Mutating a minibinder against an MqsA family antitoxin

The target was a type II toxin-antitoxin system MqsA family antitoxin from the Nitrospinae/Tectomicrobia group.

Target sequence, possibly a single domain: MERCYFCNGKLFPRKVDHLYSWKEQVFLIKGLDAEVCEQCGEEYLGADILEHIDSVMAKGREVKEFVYIPVLSAN

Starting binder: GKAAQIARLIANAEEAMRNIEEVMARREDEETYLRALERVLKEARKTMTASEQLEMLGEVFAREGLSREEKLLIQLQQIYAILKRRIERLQQ

Computed backbone of the complex, before any changes:
Amino acid sequence: MERCYFCNGKLFPRKVDHLYSWKEQVFLIKGLDAEVCEQCGEEYLGADILEHIDSVMAKGREVKEFVYIPVLSAN
Amino acid sequence: GKAAQIARLIANAEEAMRNIEEVMARREDEETYLRALERVLKEARKTMTASEQLEMLGEVFAREGLSREEKLLIQLQQIYAILKRRIERLQQ
Repeated sequence: MERCYFCNGKLFPRKVDHLYSWKEQVFLIKGLDAEVCEQCGEEYLGADILEHIDSVMAKGREVKEFVYIPVLSAN
Repeated sequence: GKAAQIARLIANAEEAMRNIEEVMARREDEETYLRALERVLKEARKTMTASEQLEMLGEVFAREGLSREEKLLIQLQQIYAILKRRIERLQQ
């Protein structure tokens, strides 16, 4: 994909981090190869990365580190 | 312009939805059917954002014991729903 689907801006390769939710668990996946639109900032992942994530989740996960996420009450 | 961009996005979403409908309606031999599902999924994914794709994968992984076919169909159904919502939002 050479152009952003939404705004037709130029895409460029960048490493991105994403939170990934699965069965009430949240994972931070760091260093995903993505294409990012320079105009609107929308991010796109290739099929090979998605297949890799699928494989990692199916085989079990080796956790390298934990991050702290504050929990706030709406009340 | 903005109106032309919106019309383009709707037309692209409608075409993708038709391709999904057509591939799901076909019942040829198993091997040909699976290849067609994979091809349509690959094309439809091109308009999905990273967030949308990760949400779809998270939902697929929440379901145990799915065959390759079932995983493909669920992802196609999810993309179909996303495209339908895009059209509805763009038409507001």

All structures and binding effects described here were computed rather than measured.

Trial 1. L9→F/L54→D replaced two binder leucines: L9, in helix 1, lay against target Y5, and L54, in helix 3, against target H18, Y20 and L45. Predicted binding was weaker than that of the starting binder, which remained the working design. The variant could not be placed reliably on the target. A carboxylate in a largely hydrophobic patch was a plausible cause, though neither mutation was tested alone.

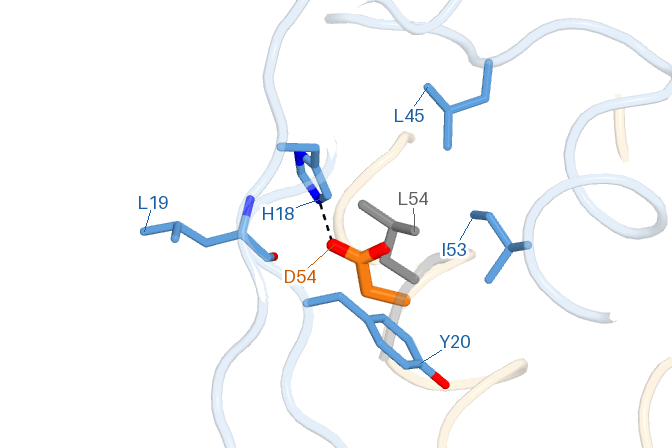
Binder L54→D, with the old side chain in gray, the new one in orange, and target residues including H18, Y20 and L45 in blue. Here and below, any dashes link polar atoms that lie close in one sampled model; the text follows the consensus of the predictions, so the two can differ.

Trial 2. L9→R/M48→L changed binder L9, beside target Y5, and the loop residue M48, which grazed target Y44. When the pair was modeled, the complex was destabilized, and both mutations were dropped. No dependable structure emerged. Both losing variants at position 9 were consistent with leucine suiting the tyrosine ring, but each carried a second mutation.

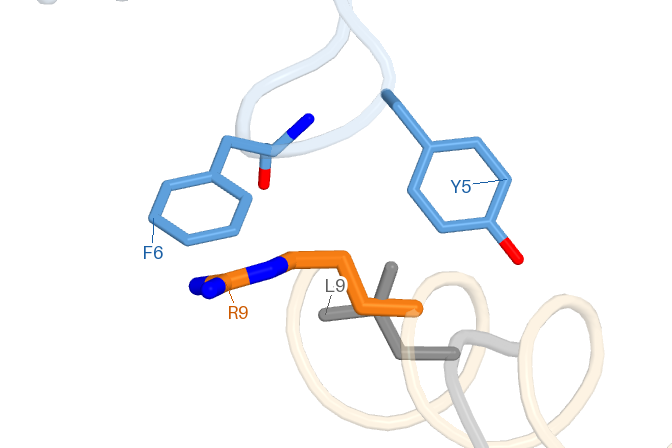
Binder L9→R beside target Y5 and F6.

Trial 3. T47→V altered a threonine in binder helix 2 that rested on target Y5. The mutation was worth a look because merely exchanging a hydroxyl for a methyl impaired predicted binding. Threonine stayed. The new contacts were uncertain, but the similar sizes of the two residues suggested that the hydroxyl mattered.

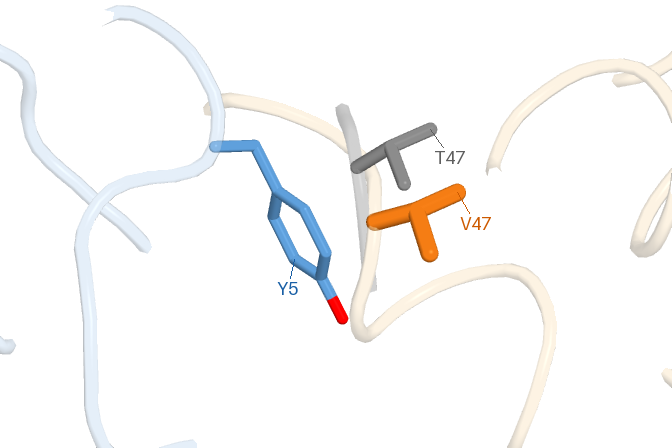
Binder T47→V next to target Y5.

Trial 4. E64→D/R86→I shortened a binder loop glutamate that formed a salt bridge with target K23 and replaced a helix 4 arginine lying against target F6. The computed call was worse, and the pair was discarded. The binding arrangement was unresolved. Aspartate may have fallen short of the lysine, or isoleucine short of the ring.

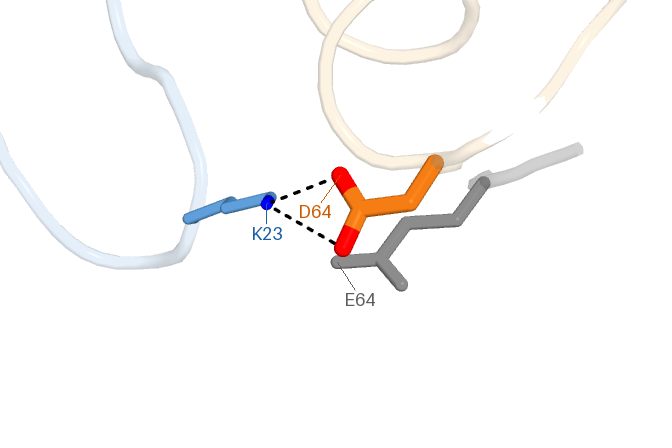
Binder E64→D near target K23.

Trial 5. F61→S removed a ring in binder helix 3 that contacted target Y20, W22, D54 and M57, while its backbone hydrogen-bonded to that tryptophan. Predicted binding was stronger, and the variant became the working design. Serine hydrogen-bonded to target W22 and D54, and binder L57 gained contact with the same aspartate. A small hydroxyl-bearing residue probably suited this charged neighbor better than a bulky nonpolar one.

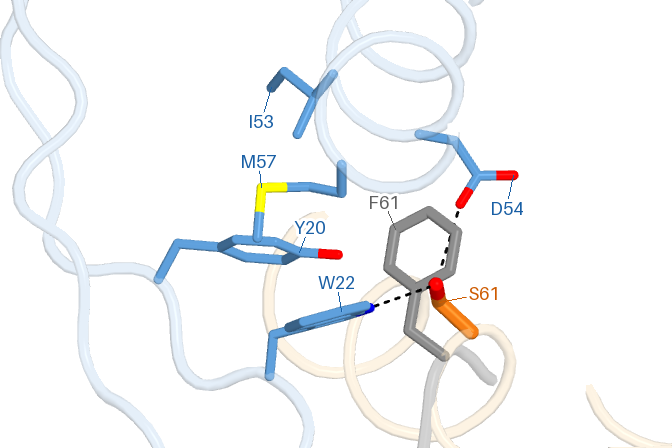
Binder F61→S among target Y20, W22, D54 and M57.

Trial 6. Q5→R replaced a glutamine in binder helix 1 that hydrogen-bonded to the backbone of target F6. The modeled complex was about as stable as before, so the mutation was not adopted. Arginine only brushed target F6 and C7, and binder R8 lost its hydrogen bond to the backbone of target Y5. These bonds may have contributed little, as is common where water competes.

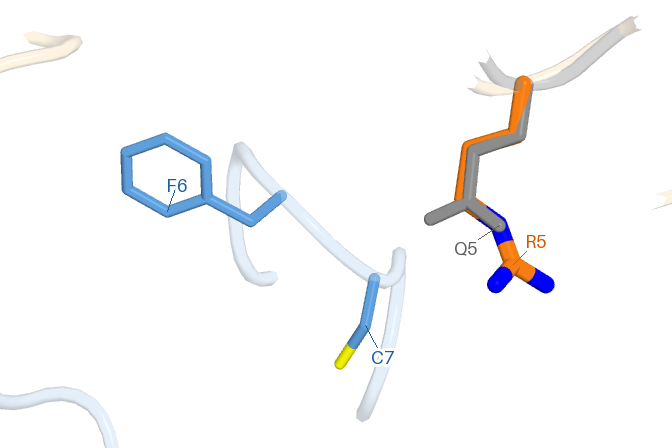
Binder Q5→R beside target F6 and C7.

Trial 7. T49→K changed a binder loop residue that sat against target F6 and E42. Notably, the added charge did not move predicted binding, and threonine was retained. Lysine kept both contacts and formed a salt bridge with target E42. The cost of desolvating and ordering a long side chain may have offset that attraction.

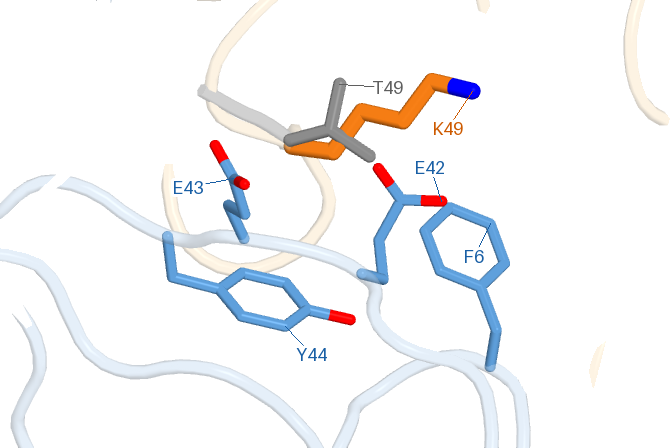
Binder T49→K with target F6, E42, E43 and Y44.

Trial 8. N12→E/S61→F put an acid where binder N12 touched target Y5 and restored phenylalanine where binder S61 hydrogen-bonded to target W22 and D54. The prediction came out worse, and the working design stood. No trustworthy contacts could be assigned. Undoing the gain of trial 5 was the simplest explanation, although the glutamate could also have contributed.

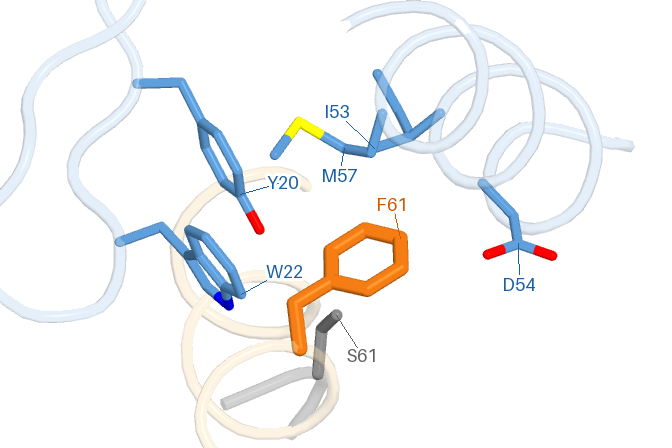
Binder S61→F among target Y20, W22, D54 and M57.

Trial 9. N12→Q lengthened the amide side chain in binder helix 1 that touched target Y5. Predicted binding was on par with that of the working design, which kept asparagine. Glutamine met the same tyrosine, suggesting that the site had room for an extra methylene but gained nothing from it.

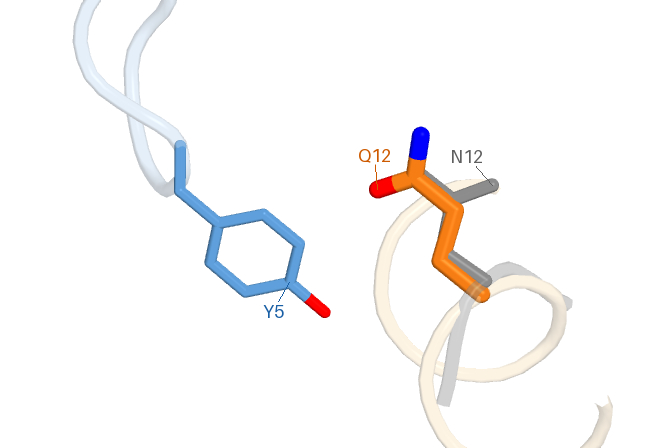
Binder N12→Q next to target Y5.

Trial 10. Q53→F/L54→V changed neighbors in binder helix 3. Q53 touched target L50 and hydrogen-bonded to the backbone of target L45, while L54 nestled against target H18, Y20 and L45. When the pair was modeled, the complex was greatly destabilized, and neither mutation was kept. The variant found no convincing placement. Phenylalanine's side chain cannot make that hydrogen bond, and valine is shorter than leucine and less suited to helices, so either could have been responsible.

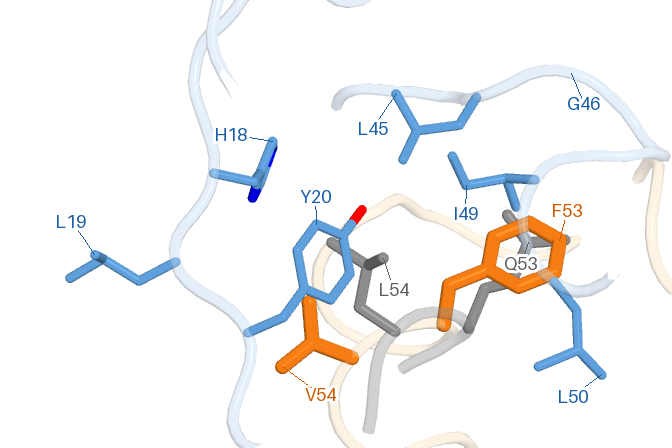
Binder Q53→F/L54→V with target H18, Y20, L45 and L50.

Trial 11. G58→M added a side chain where binder helix 3 skimmed target Y20, S21 and W22. The mutation deserved attention because it impaired predicted binding, so glycine stayed. Methionine's contacts could not be established. The helix may have passed too close to the target strand to leave room for it.

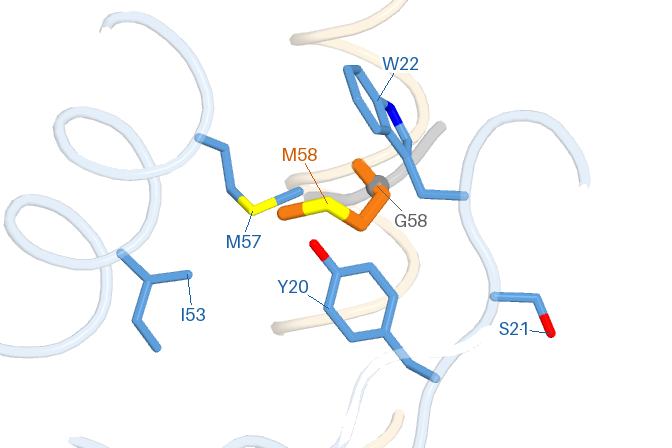
Binder G58→M near target Y20, S21 and W22.

Trial 12. T49→W placed an indole in the binder loop, where threonine contacted target F6 and E42. The computed verdict was far worse, and the mutation was set aside. There was no reliable geometry to inspect. Since flexible lysine had been tolerated, the difficulty was more likely rigid bulk than length.

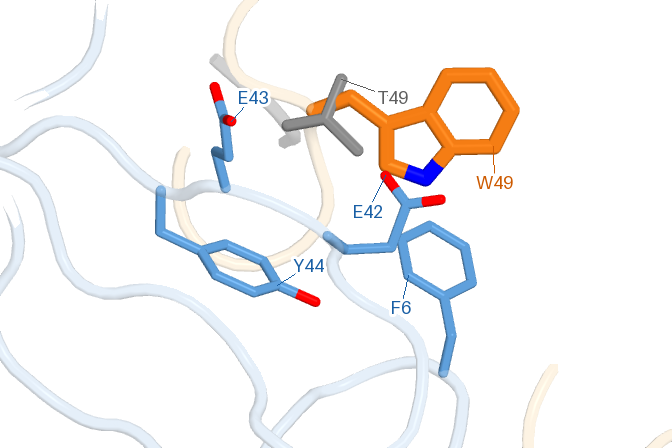
Binder T49→W with target F6, E42, E43 and Y44.

Trial 13. E69→K reversed a charge in binder helix 4, at a position with no persistent target contact. The variant was predicted to bind more strongly and became the working design. Lysine made no lasting contact either, so the interface did not explain the gain. A longer-range attraction to the acidic target was one possibility.

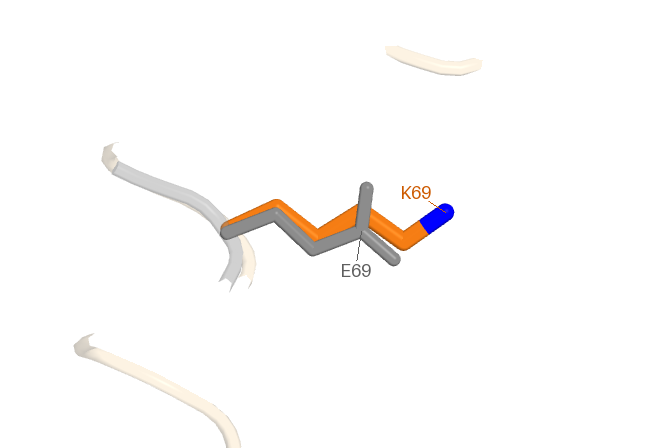
Binder E69→K, with no target residue close enough to be drawn.

Trial 14. G1→S/Q5→R changed the binder's first residue, which had no regular partner on the target, and the glutamine that hydrogen-bonded to the backbone of target F6. In the model, the complex was stabilized, and both mutations joined the working design. Serine found no stable partner, and arginine only lightly touched target F6 and C7, leaving the gain unexplained. Q5→R alone had been neutral before E69→K was adopted, so the benefit could have come from serine or from a combination.

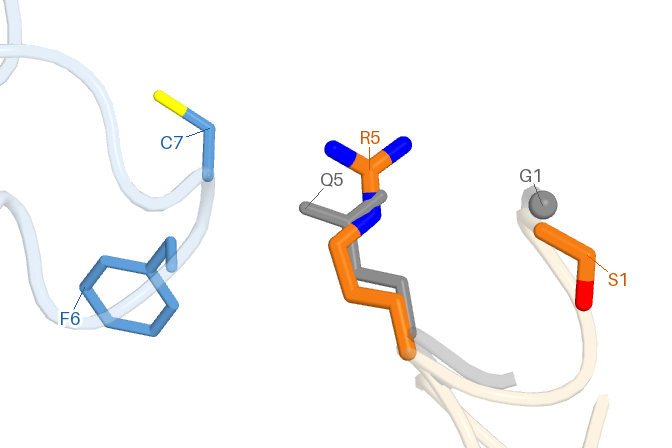
Binder G1→S/Q5→R with target F6 and C7.

Trial 15. T49→H again replaced the binder threonine against target F6 and E42. It was instructive because it severely impaired predicted binding, and threonine remained. Histidine kept both contacts and hydrogen-bonded to target E42. Elsewhere, binder R45 and K46 gained contacts with target L50 and M1, respectively, while binder L9 lost target Y5 and binder A50 lost target Y44. A rigid ring may have fitted poorly, as suspected for tryptophan, and shifted the binder.

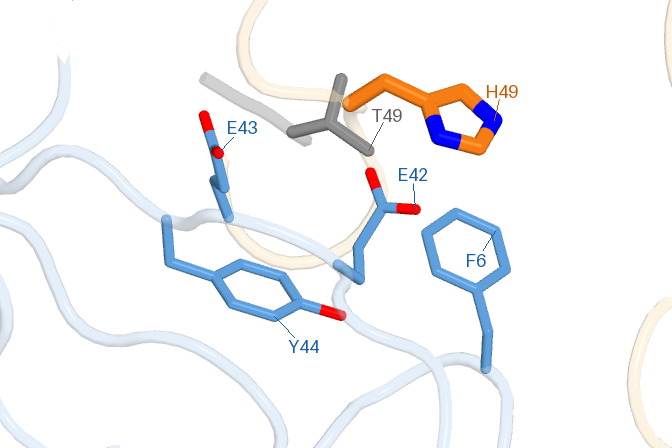
Binder T49→H with target F6, E42, E43 and Y44.

Trial 16. R27→K exchanged basic residues at a binder loop position that did not consistently touch the target. The computed call was no difference, and arginine stayed. Lysine likewise made no sustained contact, so conserving the charge probably left little to change.

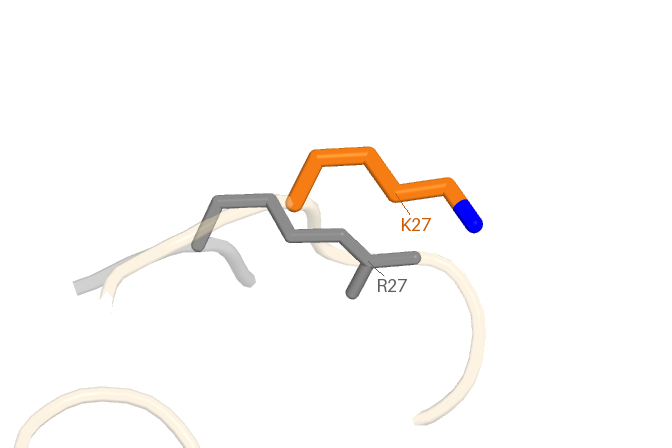
Binder R27→K, with no target residue near enough to show.

The best design overall carried G1→S/Q5→R/F61→S/E69→K. Its predicted binding was far better than that of the starting binder, and its interface was modeled with confidence.

Final binder: SKAARIARLIANAEEAMRNIEEVMARREDEETYLRALERVLKEARKTMTASEQLEMLGEVSAREGLSRKEKLLIQLQQIYAILKRRIERLQQ

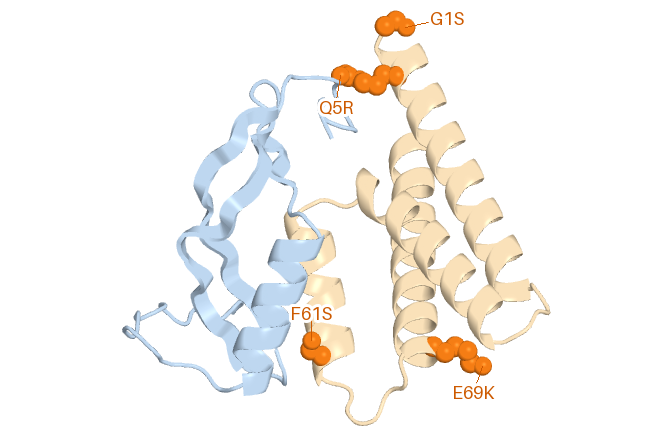
The final complex, with the target in pale blue, the binder in pale orange, and side chains that differ from the start as orange spheres.

The predictions favored a binder that covered two patches on this target. At the first, binder A50, Q53, L54 and L57 lay across a largely hydrophobic surface including target Y20, L45 and L50, and the alanine's backbone hydrogen-bonded to that of target E43. Alongside them, the models preferred glycine to methionine at binder position 58, and a small polar serine at 61, facing target D54. Binder E64 supplied an acid for target K23. At the second patch, target Y5 and F6 were surrounded by binder R8, L9, N12, T47, T49 and R86. Position 12 accepted either amide, 47 preferred threonine to valine, and 49 accepted threonine or flexible lysine.

The predictions argued against rings at binder positions 49 and 61. They also supported keeping binder L9, Q53, L54, E64 and R86, though less firmly, since these were changed only in pairs. An added salt bridge or hydrogen bond did not guarantee better predicted binding, whereas a charge reversal outside the interface improved it.